A glycine in a short loop between helices sits at the centre of this site, and with no side chain to cover it, its backbone lies open to a binder. The target is a MarR family transcriptional regulator from Kribbella, and the binder is an antibody Fv, numbered sequentially along each chain. None of these designs has been made or assayed, so all structures and outcomes are computed predictions.

Target: MFGNLTFALAMVGGSARARVDEVLSEYGIGIRGLGVLAHIAAEPDLSYSALARRSNVTVQTMTASIKTLQNGGFIAPRDPTRAGRAARLLLTPHGARTLAAVDEAVAGMSDTWLSLEAEERGTLAALLGKILRATVERAS

Starting design: VH: EVQLVESGGGLVKPGGSLKLSCAASGFKFSSYIMSWVRQTPEKRLEWVATIFPDGGYKSYPDSVKGRFTISRDNAKNTLYLQMSSLRSEDTAMYYCARGRGSKAYWGQGTLVTVSS VL: DIEMTQSHKFMSTSVGDRVSITCKASQDTDGLLAWYQQKPGQSPKLLLYSISSRHTGVPDRFTGSGSGTDFTFTISSVNAEDLAVYYCQQSDAGMYTFGGGTKVEIK

A model of the two together, with the target as the first chain:
Amino acid sequence: MFGNLTFALAMVGGSARARVDEVLSEYGIGIRGLGVLAHIAAEPDLSYSALARRSNVTVQTMTASIKTLQNGGFIAPRDPTRAGRAARLLLTPHGARTLAAVDEAVAGMSDTWLSLEAEERGTLAALLGKILRATVERAS
Amino acid sequence: EVQLVESGGGLVKPGGSLKLSCAASGFKFSSYIMSWVRQTPEKRLEWVATIFPDGGYKSYPDSVKGRFTISRDNAKNTLYLQMSSLRSEDTAMYYCARGRGSKAYWGQGTLVTVSS
Amino acid sequence: DIEMTQSHKFMSTSVGDRVSITCKASQDTDGLLAWYQQKPGQSPKLLLYSISSRHTGVPDRFTGSGSGTDFTFTISSVNAEDLAVYYCQQSDAGMYTFGGGTKVEIK
Repeated sequence: MFGNLTFALAMVGGSARARVDEVLSEYGIGIRGLGVLAHIAAEPDLSYSALARRSNVTVQTMTASIKTLQNGGFIAPRDPTRAGRAARLLLTPHGARTLAAVDEAVAGMSDTWLSLEAEERGTLAALLGKILRATVERAS
Repeated sequence: EVQLVESGGGLVKPGGSLKLSCAASGFKFSSYIMSWVRQTPEKRLEWVATIFPDGGYKSYPDSVKGRFTISRDNAKNTLYLQMSSLRSEDTAMYYCARGRGSKAYWGQGTLVTVSS
Repeated sequence: DIEMTQSHKFMSTSVGDRVSITCKASQDTDGLLAWYQQKPGQSPKLLLYSISSRHTGVPDRFTGSGSGTDFTFTISSVNAEDLAVYYCQQSDAGMYTFGGGTKVEIK
């Protein structure tokens, strides 16, 4: 079982997710909301459809999430005179500040990886990045 | 030990003003989001204000926006709530909380009564 | 604003029984769902955050479950000290709202 990569990732991933959820509970942003902020920061002017695909949710679900994030002051339309799914989105200063604070707090959670040497952590991060990049390309 | 001690509550007439304080100890105050939460006589819990560690971001629900101002003095480890244009529905026990209340240490509260 | 509804104002139970309290949100909370306990004469105390994660020092008999808009808080075996009002709270996008509370009474 633990020699199986899929099961090992599921177990380790569950522990990592619990620590991320602990941080997120302090900042009033959930994992889907965080993902939306991160995508907008990396690629300004993403459409609602692109955000929904990257988040693996329906466009209707993404529309509701965007409305909530706008009402919370995390994001805003680039052009305030445009409405609906045609609007392009930017992080507000509050959104950018929250994303940076969460990123820093999560980066400080290296305790999970203390059993690995620094070189081993670097290799693992590179391999996980390779997997994540392939997943994003399929969703585009 | 984390401690939060609120003060400044009292009786005030509608339209009046009041400033609440919260003295913090037992943690690095300047590193934390701080909040005010209130409990009405009907036992409803209502969020009132949040301030980020550097004081650069503040947020409020519509019910108090424009009337209440949250602030902090990180050198004195003290959180403040300036209340103005007080209404009878602002009558509540006001709690200081570390964080957004979700992982919070809450103080014991200070009572604000708005009455003619 | 996200409305939080706790359908029961009170629940009567006996020591050793299982009690479950429900909470319904008007929209998805992105997992930002917490449960608070308020004993008579005390300030509210956090029990659970992120739907099911126990706060430090919270006994195993307190559990949370649910997803999307429907959430359940469960005390697996009620103790006499569990006499309290229990509140759910959502905090998605920094917009805090609390349920109206459910009082657990010991008969």

That glycine, target Gly28, hydrogen bonds backbone to backbone with light-chain Ala93 and Gly94. The light-chain CDR-L1 loop meets target Arg32, while heavy-chain CDR-H3 lies along target Glu22 and Glu26, and CDR-H2 reaches target His94 and Arg97. The starting design serves as the current lead until a variant improves on it.

Light-chain S91V/A93L is predicted to bind far worse. In the current lead, both positions sit in CDR-L3, where Ser91 grazes target Gly28 and Ala93 rests against target Thr68 and Phe74. The variant cannot be placed reliably, so its contacts are unknown. Larger side chains may keep the backbones from meeting, but either change could be responsible.

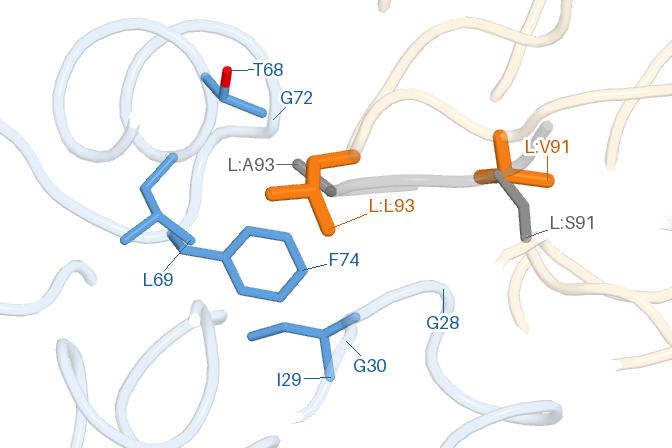
Light-chain S91V/A93L near target Gly28, Thr68 and Phe74, with old side chains in gray, new ones in orange and target residues in blue. In every panel, a dashed line is a polar contact in that particular model; the text counts only contacts that most of the models share.

With heavy-chain S102G/light-chain G94I, predicted affinity is much lower. Heavy-chain Ser102 in CDR-H3 only brushes target Ser25 and Glu26, whereas light-chain Gly94 bonds to target Gly28. No dependable binding arrangement emerges afterward. Branched isoleucine may not tolerate the close approach that glycine allows, though its effect is not isolated.

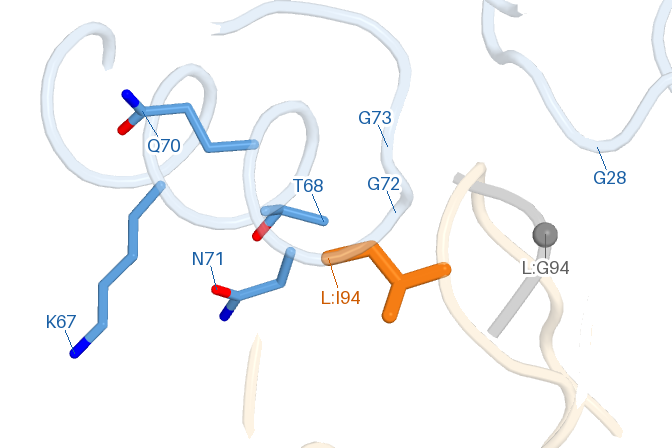
Light-chain G94I, overlaid on the earlier design's pose, near target Gly28, Thr68 and Asn71.

Light-chain D28G/D30E is expected to be a far weaker binder. In CDR-L1, Asp28 forms a salt bridge with target Arg32, and Asp30 hydrogen bonds to the backbone of target Arg32 and Gly33. The variant's placement is uncertain. Glycine removes a charge, and glutamate may be too long to preserve the backbone bonds.

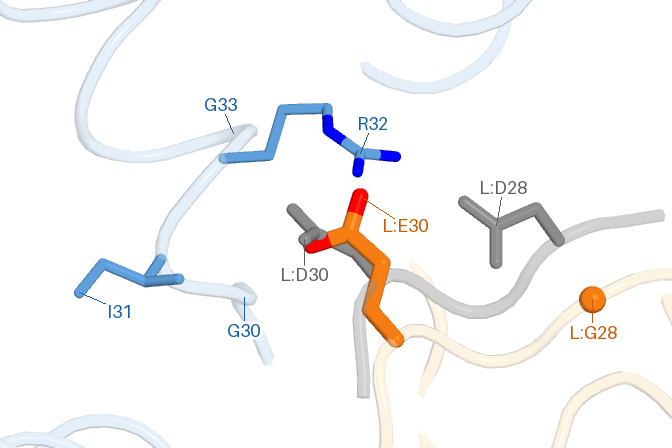
Light-chain D28G/D30E beside target Gly30, Ile31, Arg32 and Gly33.

Heavy-chain Y57R/light-chain L32Y has much lower predicted affinity. Heavy-chain Tyr57 in CDR-H2 leans on target His94, and light-chain Leu32 in CDR-L1 covers target Gly28, Ile29 and Gly30. The new complex is too uncertain to describe. Tyrosine might crowd the central loop, or arginine might be repelled by target Arg97.

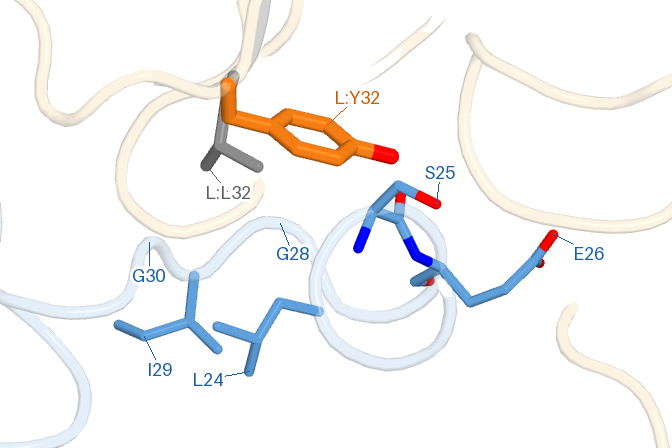
Light-chain L32Y, superimposed on the earlier design's pose, with target Gly28, Ile29 and Gly30.

Heavy-chain G56E/light-chain D28A is predicted to bind worse. Heavy-chain Gly56 in CDR-H2 just reaches target Arg97, yet its glutamate replacement finds no lasting partner. Light-chain Ala28 gives up the salt bridge to target Arg32, and heavy-chain Lys103 shifts its packing from target Glu22 to Ser25. The lost salt bridge is a plausible cause, although the changes come together.

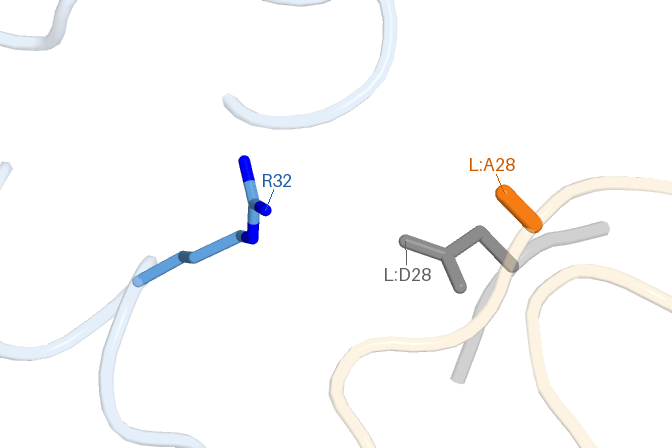
Light-chain D28A with target Arg32.

Heavy-chain K103R leaves predicted affinity about the same, and the current lead stays. This CDR-H3 lysine lies against target Glu22 and Glu26 and forms a salt bridge with the former, while arginine only skims them. That salt bridge may therefore contribute little.

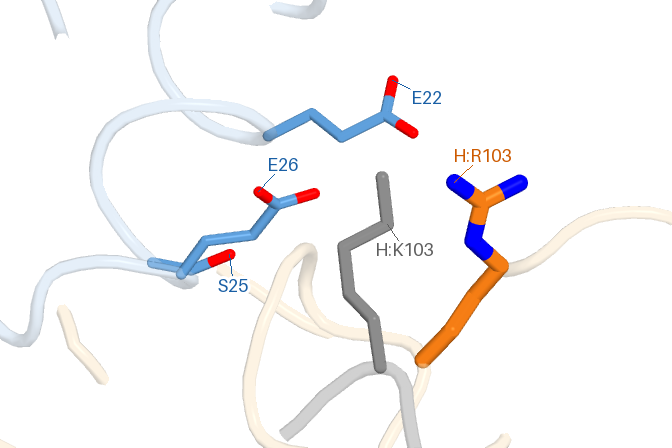
Heavy-chain K103R near target Glu22, Ser25 and Glu26.

A much weaker binder is expected from heavy-chain G56N/light-chain D28P. Heavy-chain Gly56 has little contact to lose, but light-chain Asp28 supplies the charge opposite target Arg32. The variant yields no trustworthy complex. Proline removes that charge and may also distort CDR-L1, though the asparagine could contribute too.

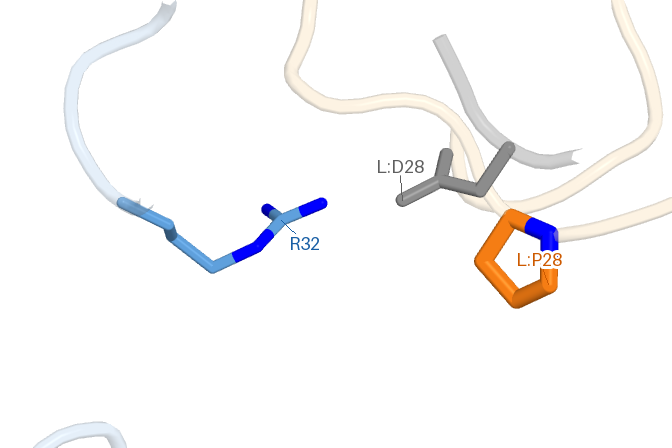
Light-chain D28P with target Arg32.

Heavy-chain Y57H/light-chain M95L is predicted to bind better and becomes the current lead. Heavy-chain His57 keeps tyrosine's contact with target His94, meets target Gly73 and hydrogen bonds to the backbone of target Gly72. In CDR-L3, where methionine hardly reaches target Asn71, light-chain Leu95 settles against target Asn71 and Gly72. Both side chains seem to fit this helix end more closely, but neither can take the credit alone.

Elsewhere, heavy-chain Ser102 gains a hydrogen bond to target Glu26. Heavy-chain Arg100 stops packing against target Tyr27, and heavy-chain Lys103 loses its packing and salt bridge with target Glu22.

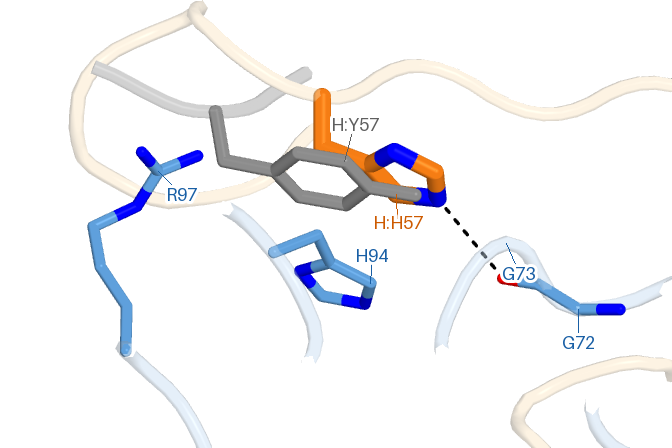
Heavy-chain Y57H among target Gly72, Gly73, His94 and Arg97.

For light-chain D28G/G94A, predicted affinity is far lower than for the current lead. The salt bridge to target Arg32 disappears, and light-chain Ala94 merely grazes target Gly28, without the backbone bond. Heavy-chain His57 also loses its hold on target Gly72 and His94, and heavy-chain Ser102 loses its new bond to target Glu26. Even a methyl group may be too much at light-chain position 94, but the missing aspartate confounds that reading.

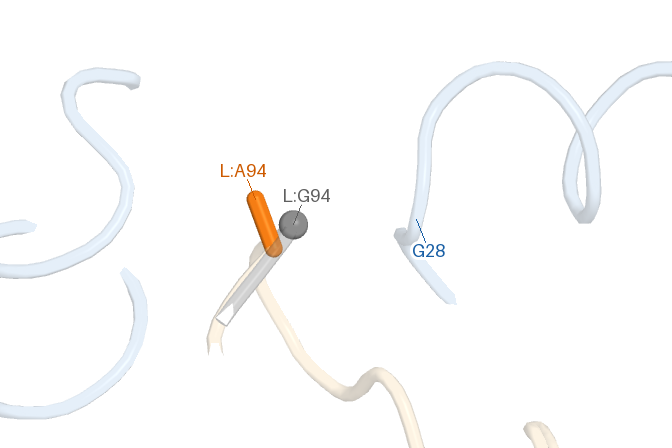
Light-chain G94A beside target Gly28.

Heavy-chain R100L is expected to be a stronger binder and is carried forward. In CDR-H3, the arginine rests on target Glu26 and Gly28 and hydrogen bonds to the backbone of target Tyr27. Leucine makes only glancing contact from target Ser25 through Gly28, so the contacts do not explain the gain. A shorter, less flexible side chain may help the loop settle.

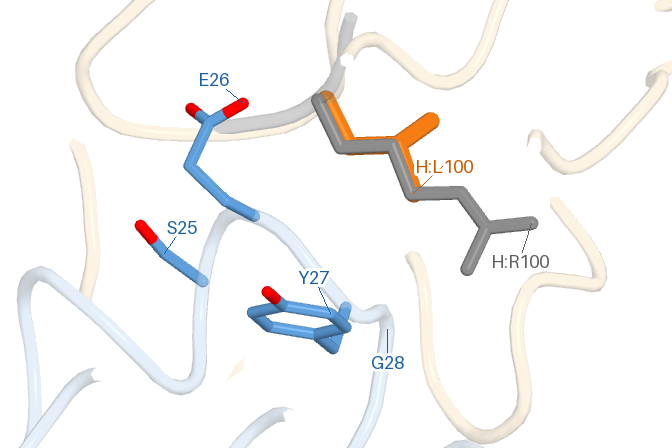
Heavy-chain R100L alongside target Ser25, Glu26, Tyr27 and Gly28.

Predicted affinity is lower with light-chain S50Y/S91N. Light-chain Ser50 in CDR-L2 hydrogen bonds to the backbone of target Asp21, whereas tyrosine simply lies against that residue. Light-chain Asn91 remains as marginal at target Gly28 as serine, and heavy-chain Asp54 gains packing against target His94. Trading away the hydrogen bond may account for the decline, though the asparagine is not ruled out.

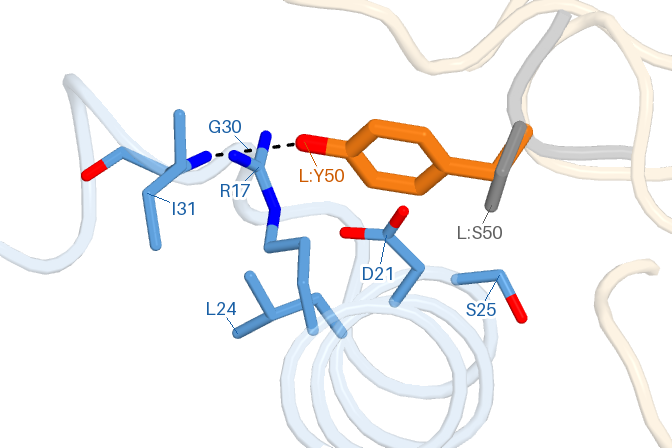
Light-chain S50Y near target Asp21, Leu24 and Ser25.

Light-chain D30L is predicted to bind worse. Aspartate nestles against target Gly30 and Arg32 and bonds to the backbone of target Arg32 and Gly33, while leucine only brushes target Gly30, Arg32 and Ser65. A short carboxylate suits the exposed backbone amides at the start of a helix, which probably explains the preference. Other contacts rearrange: light-chain Gln27 and Ser50 lose their hydrogen bonds, light-chain Ser91 gains one to target Gly28, and heavy-chain Lys103 regains its salt bridge to target Glu22.

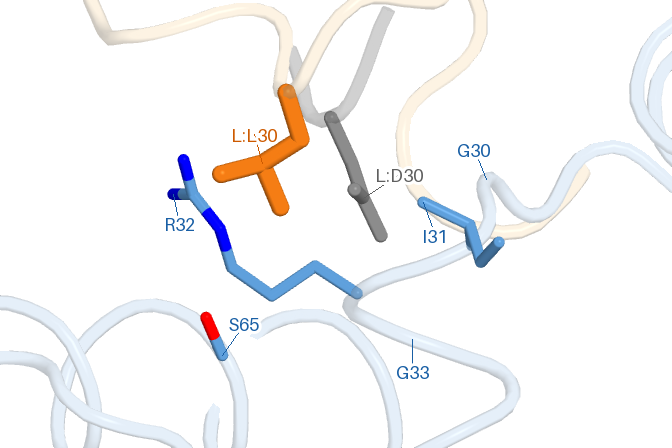
Light-chain D30L with target Gly30, Arg32, Gly33 and Ser65.

Heavy-chain G56D is predicted to bind about as well as the current lead and is not kept. Neither glycine nor aspartate holds a persistent target contact here. This tolerance suggests that the earlier variants pairing this position with light-chain Asp28 suffer mainly from losing that aspartate.

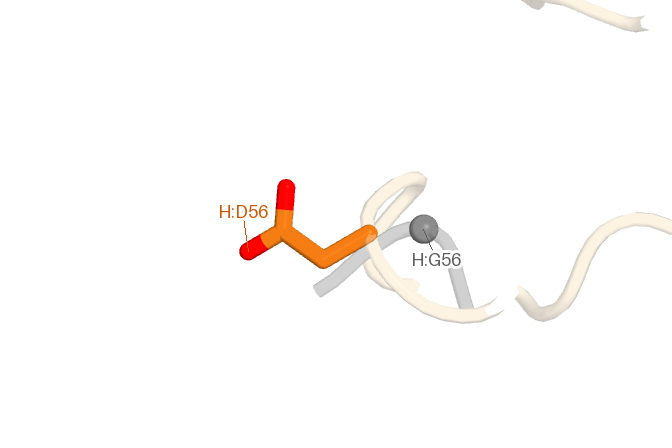
Heavy-chain G56D, with no target residue close enough to draw.

Heavy-chain L100R/S102L is expected to be a much weaker binder. In the current lead, heavy-chain Ser102 touches target Glu22, bonds through its backbone to target Ser25 and Glu26, and offers its hydroxyl to the latter. Leucine packs against target Ser25 and Glu26 without those bonds. The restored arginine makes only faint contact, like the leucine it replaces. Packing is also lost between heavy-chain Lys103 and target Glu26, and between light-chain Leu32 and target Gly28. Undoing a favorable change and losing the serine's bonds probably both contribute.

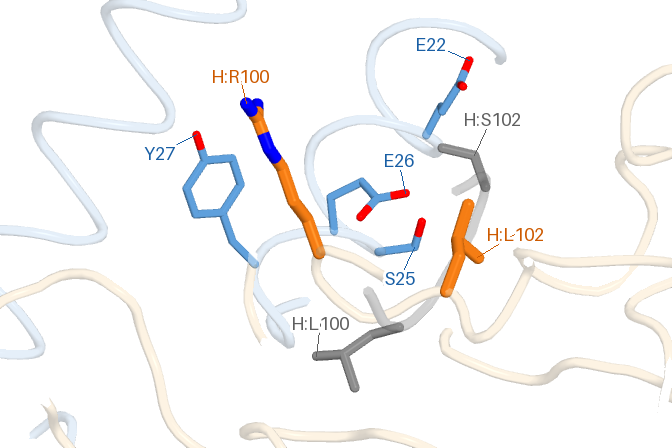
Heavy-chain L100R/S102L, with the old binder overlaid on the new pose, near target Glu22, Ser25, Glu26 and Tyr27.

The best design overall carries heavy-chain Y57H/R100L and light-chain M95L, and its predicted affinity is far higher than that of the starting design.

Final design: VH: EVQLVESGGGLVKPGGSLKLSCAASGFKFSSYIMSWVRQTPEKRLEWVATIFPDGGHKSYPDSVKGRFTISRDNAKNTLYLQMSSLRSEDTAMYYCARGLGSKAYWGQGTLVTVSS VL: DIEMTQSHKFMSTSVGDRVSITCKASQDTDGLLAWYQQKPGQSPKLLLYSISSRHTGVPDRFTGSGSGTDFTFTISSVNAEDLAVYYCQQSDAGLYTFGGGTKVEIK

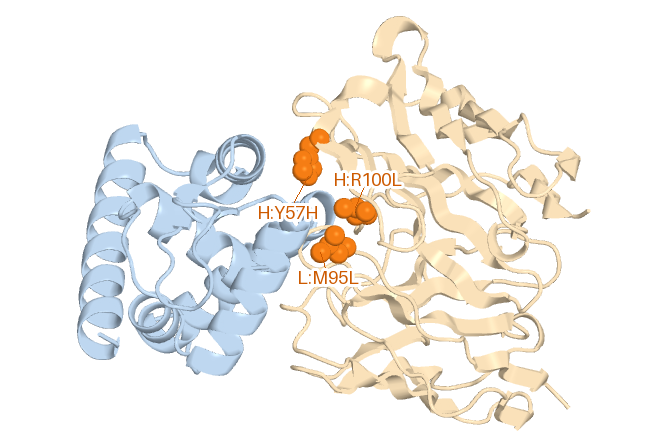
The whole final complex, with the target in pale blue, the binder in pale orange and side chains that differ from the start as orange spheres.

Against this target, the predictions favor compact residues that reach exposed backbone. At the centre, they favor small light-chain Ala93 and Gly94 against target Gly28, with light-chain Leu32 covering the loop. Around target Arg32, they favor aspartates at light-chain positions 28 and 30, for the salt bridge and the backbone bonds respectively. Small hydroxyl side chains appear to suit light-chain position 50 at target Asp21 and heavy-chain position 102 at target Glu26. Of these preferences, only light-chain Asp30 is supported by a change made alone.

Near target Gly72, heavy-chain His57 and light-chain Leu95 are favored as a pair, and in the final model heavy-chain Asp54 engages nearby target His94 and Arg97. Leucine is preferred to arginine at heavy-chain position 100, despite the acidic surface close by, while the single changes at heavy-chain positions 56 and 103 make little difference. The predictions argue against adding bulk around target Gly28, removing the CDR-L1 aspartates, or exchanging hydrogen-bonding serines for large side chains that only pack.